Student: What is this target, and where does the binder sit on it? Here are the two sequences I have.
Target: MIGFNSQQKYYLHVEPVDMRKGLHSLCGVVRNELESEPTDGNVYIFFSRSYQTVKMLVWDKDGFVVYGKWLARGRFEKITSAIAEKKYELTYHYLIMLLSGVSLIGVKQRPRYKLN
Starting binder: DFEEFKKEFVKALVEALKNGRSVEEISELVDFFGGDMADEFGLPEPFIKLTKEQIKELLKAAKEFKKNNPDEETLELELKKNIETFPPKFKLN

The predicted pose of the binder on its target:
Amino acid sequence: MIGFNSQQKYYLHVEPVDMRKGLHSLCGVVRNELESEPTDGNVYIFFSRSYQTVKMLVWDKDGFVVYGKWLARGRFEKITSAIAEKKYELTYHYLIMLLSGVSLIGVKQRPRYKLN
Amino acid sequence: DFEEFKKEFVKALVEALKNGRSVEEISELVDFFGGDMADEFGLPEPFIKLTKEQIKELLKAAKEFKKNNPDEETLELELKKNIETFPPKFKLN
């Protein structure tokens, strides 16, 4: 259940993060590493080192929401390997394909995943 | 809703053990669940912590349970039992 829309921007934190980071810690990452304000209404996306899990942080009106997803098998596809910046803008289309397990470059479907 | 969180975590861990996920992958899954819960309850560290050695023990036991339990329902029950008696224990308010 996600209230994402076309007016939001989607920013990837390029380096994987420690999944022990929760809401408060992720807000700190946005401010300190991405030099951005976590309350700006944009969606901030964080992957684990194995790309098995993802967290998405967004300010929703009067509170923060952290969406989390883990895969029972398989991994999310690594989006880029050559980005020098800490923050990378994703298109909504790419985000949806990534979360559904469709390869962004290849021709094969990734293994199925479960929503949690 | 600590009980719902606990159920979700146990479910995720059972699936990871059944699918033969690596020690590193399971560690990240534990961190994924533990971090959000600590923030929600205002704790300085996660409710749930497992060392890599503990995860190796769970994986070893899961391998034996699979050999000894031919149906998936019985396997899941044994895995849940093992997890729930294994340190660290879940803390309740």

Tutor: The target is TnpB, an accessory protein encoded by IS66 family insertion sequences, which are mobile DNA elements; this one comes from the Bacteroidota/Chlorobiota group. The binder is a 93-residue minibinder. Its first two helices and the loop between them cover a patch of target strand, including Thr53, Lys55 and Gly68 to Trp70. Target loops border that patch: Asp18 to Gly22, Ser48 to Gln52, and Leu71 to Arg75. The structures are computed models, and each effect I describe rests on how a structure prediction model scores the interface, not on a measurement.

Student: The first trial is R21N/E25D. Position 21 is in the loop between the binder's first two helices, and position 25 is early in helix 2. Both side chains get shorter. What happens?

Tutor: The pair is expected to reduce affinity, so the working design remains the starting one. There, the binder's Arg21 hydrogen-bonds to the target's Gln52 and to the backbone of Leu71 and Gly74, and lies against Gln52 and Arg73. The binder's Glu25 forms a salt bridge with the target's Arg75, and its own backbone hydrogen-bonds to Gln52. The variant's placement is too uncertain to read new contacts. Perhaps the shorter side chains reach these partners less well, but the trial can't say which substitution matters more.

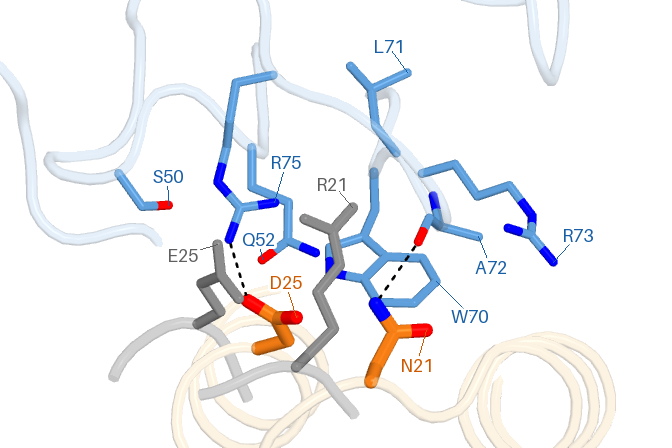
R21N/E25D, with the old side chains in gray, the new ones in orange and target residues including Gln52, Leu71, Arg73 and Arg75 in blue. Here and below, any dashes link polar atoms that lie close in one sampled model; the text counts only contacts that most of the models share.

Student: Next is L29F/F32Y/D39N, all in helix 2 of the binder. One aromatic ring arrives, another gains a hydroxyl, and an acid becomes an amide.

Tutor: This trio comes out behind in the prediction, and the working design stays as it was. In it, the binder's Leu29 rests on the target's Trp70, while Phe32 covers Met19, Thr53, Lys55, Gly68, Lys69 and Trp70. Asp39 sits against Gly22 and hydrogen-bonds to the backbone of Leu23 and His24. No dependable contacts can be given for the replacements. One possible factor is the polar hydroxyl placed in Phe32's packed setting, though the three changes can't be separated.

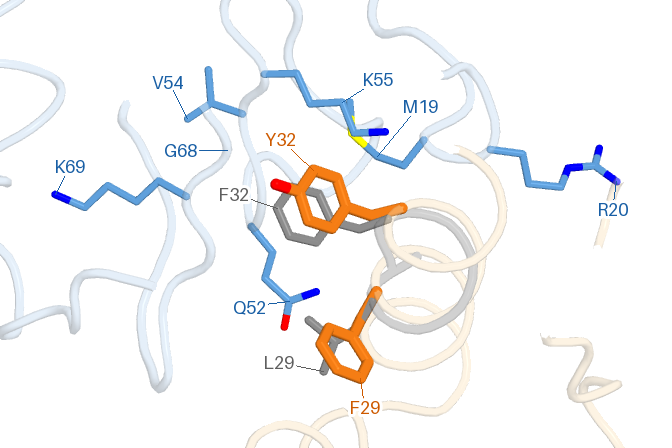
F32Y and L29F, with the variant laid onto the earlier design's pose and target residues including Met19, Lys55, Gly68 and Lys69 shown.

Student: Then R21Q/E28A. Glutamine keeps some polarity in the loop, while alanine removes the acid at position 28, further along helix 2.

Tutor: The prediction again puts the variant behind, so nothing is carried forward. Arg21 has the contacts we've discussed. The binder's Glu28 hydrogen-bonds to the target's Ser48 and Ser50, including the backbone of Ser50, and lies against Arg49 and Ser50. The new arrangement isn't modelled with confidence. A likely reason is the loss of polar and charged groups facing a polar stretch of target, but the two positions share the blame here.

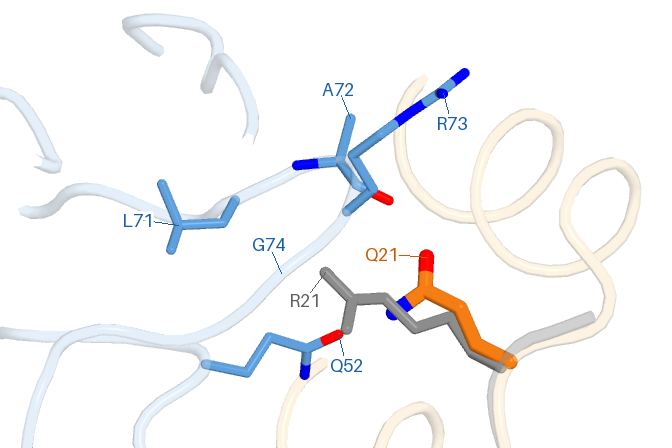
R21Q, with the variant laid onto the earlier design's pose, beside the target's Gln52, Leu71, Ala72, Arg73 and Gly74.

Student: What about E25T alone? That swaps a charged side chain for a small, neutral, still polar one.

Tutor: On its own, E25T is expected to reduce affinity, and the working design keeps Glu25. That residue pairs its negative charge with the target's Arg75 and also touches Gln52. The model doesn't settle on a position for the variant, so Thr25's contacts are unknown. Threonine has no charge to offer Arg75, which probably contributes to the loss.

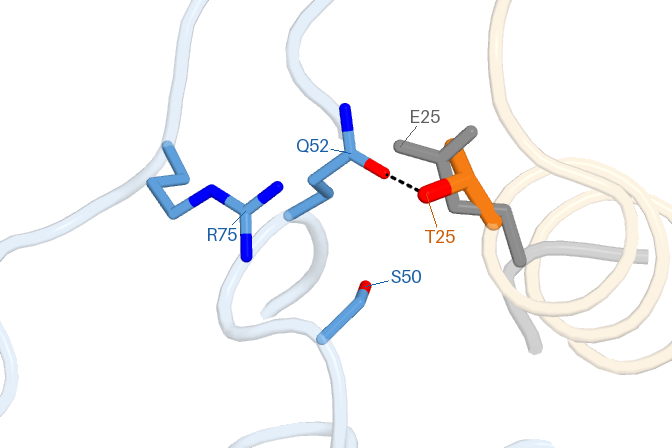
E25T, with the target's Ser50, Gln52 and Arg75 shown.

Student: Next, A12E/F32Q/D36E. Position 12 is in helix 1, and the other two are in helix 2. Does the extra polarity help?

Tutor: No, the triple substitution comes out behind, and it is dropped. In the working design, the binder's Ala12 sits against the target's Trp70, Phe32 covers its broad patch around Lys55 and Trp70, and Asp36 forms a salt bridge with Lys55. The variant has no trustworthy pose. Replacing Phe32's aromatic ring with a polar amide may well cost packing, but this trial doesn't isolate that effect.

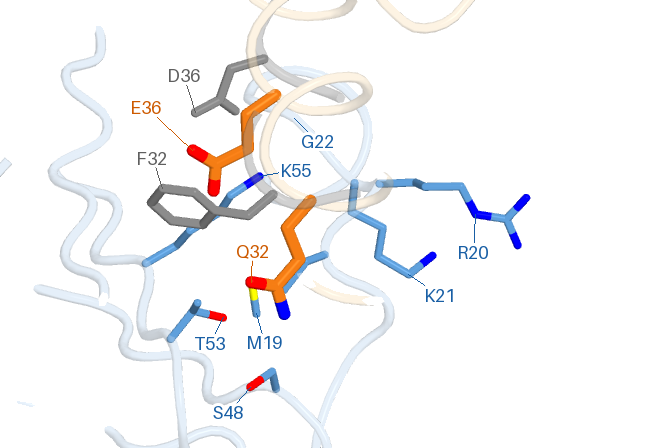
F32Q and D36E, with the variant laid onto the earlier design's pose and target residues including Met19, Arg20, Thr53 and Lys55 shown.

Student: Now E28A by itself, which we saw earlier only alongside R21Q.

Tutor: Alone, it is still expected to reduce affinity, so Glu28 stays. The acid's hydrogen bonds to the target's Ser48 and Ser50 are what is at stake, along with its contact with Arg49. Although the variant's own contacts can't be read, alanine's small nonpolar side chain can't make such hydrogen bonds, and that offers a plausible explanation.

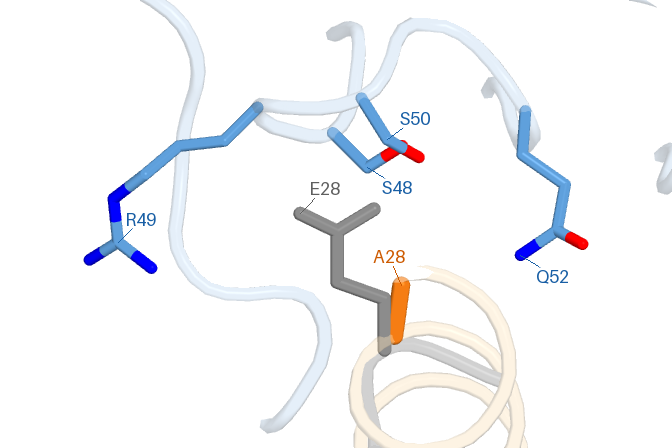
E28A, with the variant laid onto the earlier design's pose, near the target's Ser48, Arg49, Ser50 and Gln52.

Student: Then A12L, a larger nonpolar side chain in helix 1, facing the target's Trp70. Would more greasy surface be good there?

Tutor: The prediction says otherwise: A12L comes out behind, and Ala12 is retained. Alanine already rests against Trp70. How leucine would sit is unclear, since the complex isn't placed confidently. Its extra bulk may not fit well where the small alanine does, but that is only an inference.

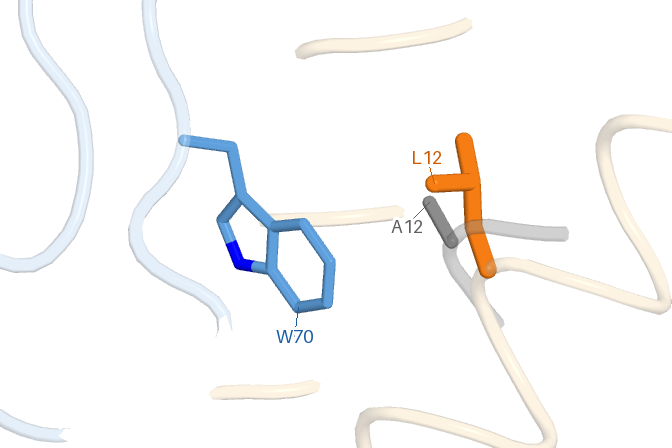
A12L, with the target's Trp70 shown.

Student: Next is D36F, in helix 2. It gives up a negative charge for an aromatic ring.

Tutor: This one is expected to enhance affinity by a large margin, and it becomes the new working design. Asp36 had a salt bridge with the target's Lys55. Phe36 instead packs against Lys55, Val66, Tyr67, Gly68, Ile105 and Val107. The likely gain is broad nonpolar and aromatic contact, which appears to outweigh the lost charge pair.

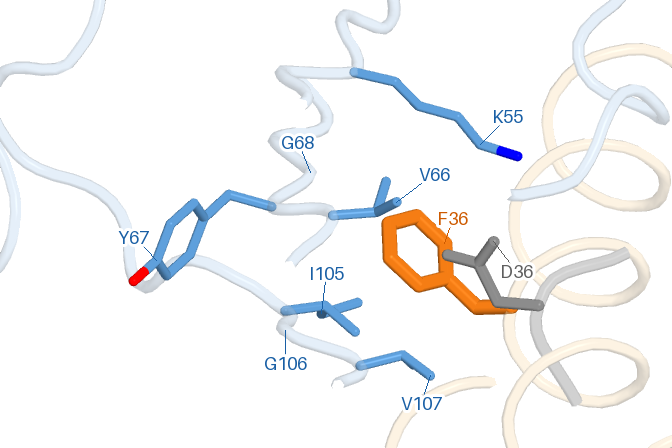
D36F, with the old binder laid onto the new pose and target residues including Lys55, Val66, Tyr67, Ile105 and Val107 shown.

Student: With Phe36 in place, the next trial is E28L. It's nonpolar like alanine, but bigger.

Tutor: E28L is expected to reduce affinity sharply, so the working design keeps Glu28. The hydrogen bonds to the target's Ser48 and Ser50 are again at risk, and the variant's pose is too uncertain to show what replaces them. A nonpolar side chain seems poorly matched to these serines. Leucine's added size doesn't rescue what alanine lacked.

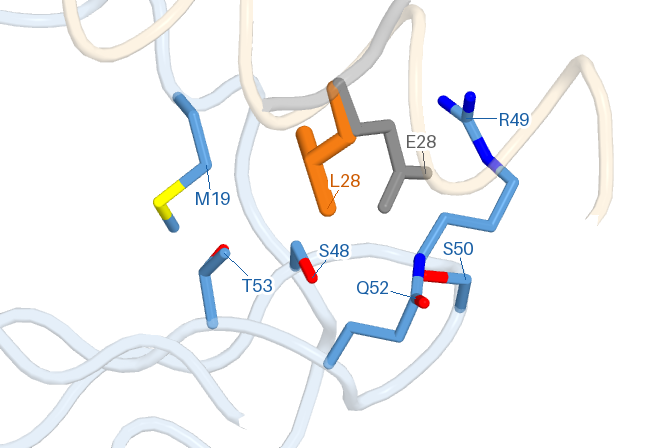
E28L, with the variant laid onto the earlier design's pose and target residues including Ser48, Arg49, Ser50 and Gln52 shown.

Student: And F33A, which trims an aromatic side chain in helix 2 down to a methyl group?

Tutor: It falls far behind in the prediction, and Phe33 stays. In the working design, this binder residue lies against the target's Ile105. The model gives no reliable placement for the alanine variant. Losing a large nonpolar surface next to isoleucine is a reasonable explanation.

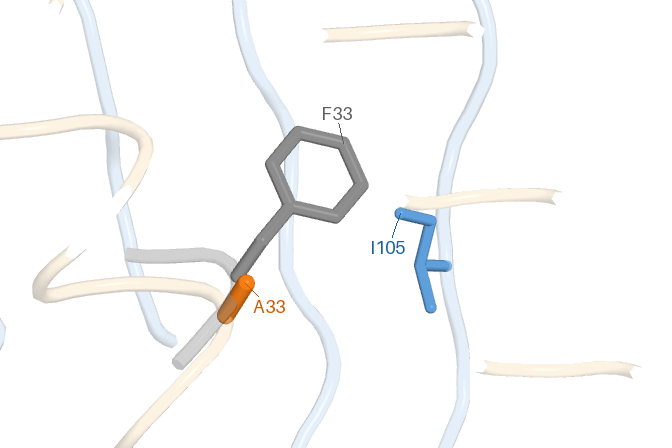
F33A, with the target's Ile105 shown.

Student: Next comes A16S/A38E/E40Q: one substitution in helix 1, two near the end of helix 2.

Tutor: Together they come out ahead, and all three are carried forward. The contacts don't explain why. Binder positions 16 and 38 have no steady target contact before or after, and residue 40 loses only a marginal touch on Val107. Elsewhere, the binder's Pro46 even loses its contact with the target's Arg20. The gain belongs to the set, not to any one member.

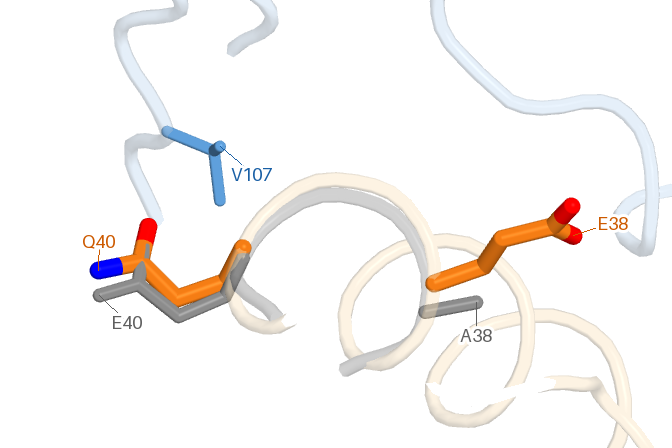
E40Q and A38E, with the target's Val107 shown.

Student: Now R21L, back in the loop between the binder's first two helices. It has length, but no charge.

Tutor: R21L is expected to reduce affinity by a wide margin, so Arg21 remains. The arginine's hydrogen bonds to Gln52 and to the target backbone disappear, and Leu21 only grazes Gln52 and Ala72. The binder's Glu8 and Glu15 also lose contacts with the target's Trp70. Leucine's side chain can't hydrogen-bond, which probably explains much of the drop.

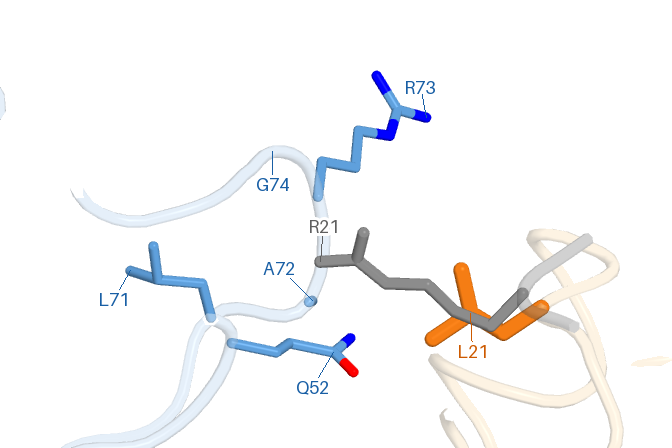
R21L, with the target's Gln52, Leu71, Ala72, Arg73 and Gly74 shown.

Student: The next trial is E45Q/P46S, in the loop after helix 2.

Tutor: The pair comes out ahead, and both substitutions join the working design. Glu45 had no steady contact, whereas Gln45 hydrogen-bonds to the backbone of the target's Arg20 and rests against that residue. Ser46 gains no steady contact. The new contact at position 45 may contribute, although the pair was never split. The binder's Lys49 also moves near Arg20, which is a like-charge approach rather than an obvious benefit.

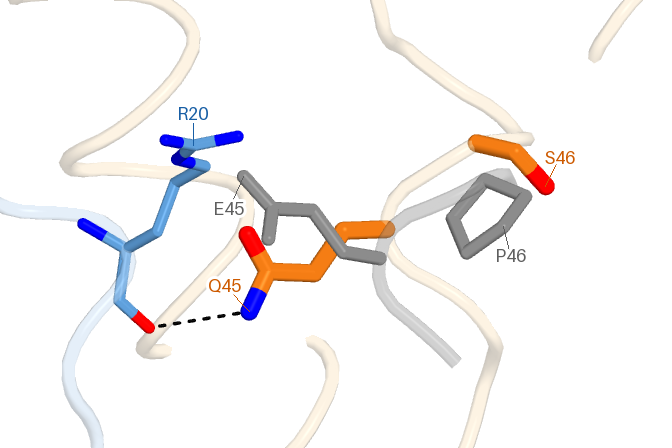
E45Q/P46S, with the target's Arg20 shown.

Student: What about E4A/G35S/D71S? These are spread over helix 1, helix 2 and a distant loop.

Tutor: The prediction shows essentially no change, so the working design stays put. Gly35 had only faint contact with the target, while Ser35 hydrogen-bonds to Lys55 and to the backbone of Met19, and touches Arg20. Binder positions 4 and 71 lack steady contacts throughout. The added contacts bring no net predicted gain, and nothing in the modelled interface shows why.

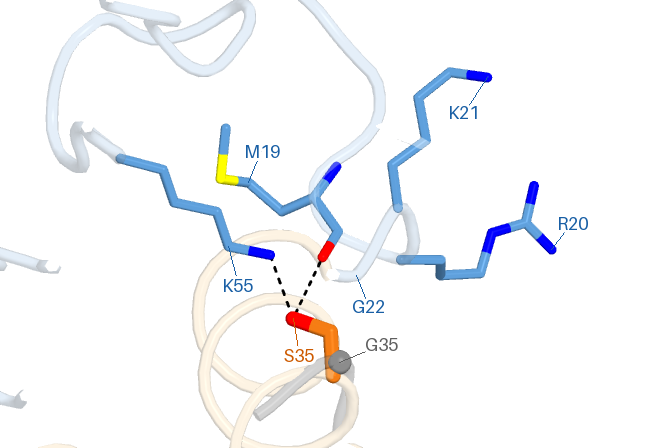
G35S, with target residues including Met19, Arg20, Gly22 and Lys55 shown.

Student: Then R21H/G35V: a ring replaces the arginine, and a branched nonpolar side chain replaces glycine.

Tutor: This pair is expected to reduce affinity heavily, and it isn't kept. In the working design, Arg21 now hydrogen-bonds to the target backbone at Leu71, Ala72 and Gly74, as well as to Gln52. The variant can't be placed with confidence. Histidine's shorter reach may be part of the problem, but valine at position 35 could be too.

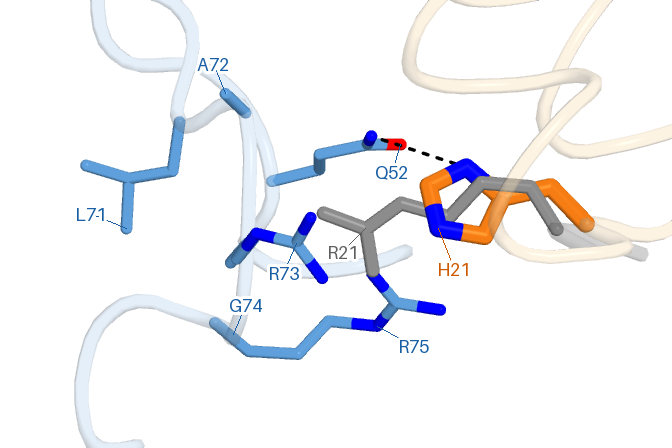
R21H, with target residues including Gln52, Leu71, Arg73 and Arg75 shown.

Student: And N82I, in the binder's helix 4?

Tutor: It makes no real difference in the prediction, so the working design keeps Asn82. Neither side chain has a steady target contact, which fits the flat result.

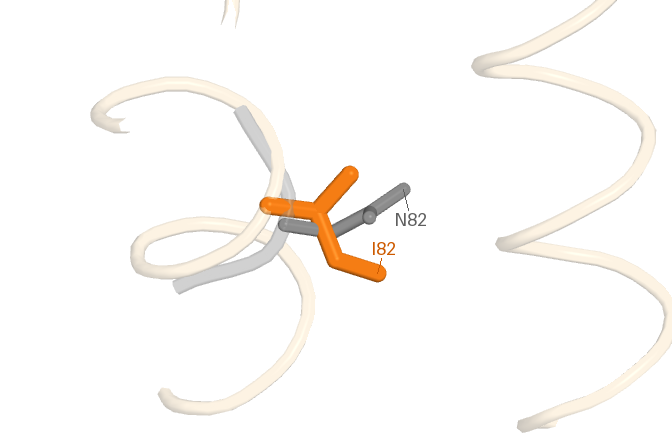
N82I, with no target residue close enough to be drawn.

Student: So which design is the best overall, and how does it differ from the start?

Tutor: It is the working design carrying A16S, D36F, A38E, E40Q, E45Q and P46S. It comes out far ahead of the start in the prediction, though whether it really binds is unknown.
Final binder: DFEEFKKEFVKALVESLKNGRSVEEISELVDFFGGFMEDQFGLPQSFIKLTKEQIKELLKAAKEFKKNNPDEETLELELKKNIETFPPKFKLN

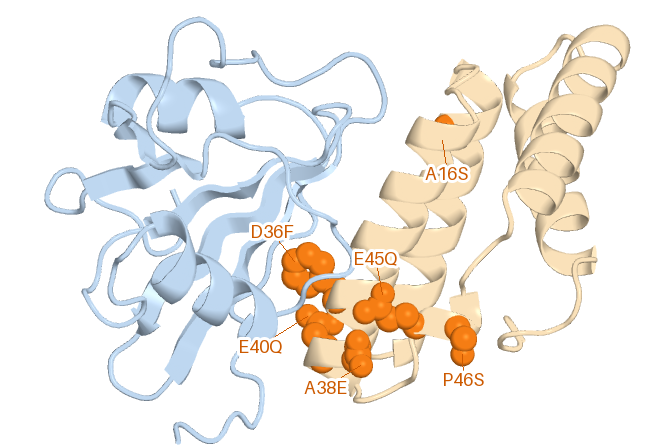
The whole final complex, with the target in pale blue, the binder in pale orange and the side chains that differ from the start as orange spheres.

Student: What, then, does this target want from a binder?

Tutor: The predictions favor aromatic side chains on helix 2 facing the target's strands and Ile105. Phe36 has the clearest support, and Phe33 shouldn't be cut to alanine. Phe32 also looks worth keeping, but it was changed only in combinations. Next to Trp70, position 12 favors small alanine over leucine.

The polar rim needs matched chemistry. Position 21 favors arginine, whose hydrogen bonds reach Gln52 and the target backbone; leucine fails there alone, while asparagine, glutamine and histidine fail only in company. Glutamate suits position 25, opposite Arg75, and position 28, beside Ser48 and Ser50. Avoid nonpolar replacements at 28. Gln45 near Arg20 is promising but not isolated.

Finally, don't count contacts alone: Ser35 adds some without a predicted gain, and the helpful set at 16, 38 and 40 adds none.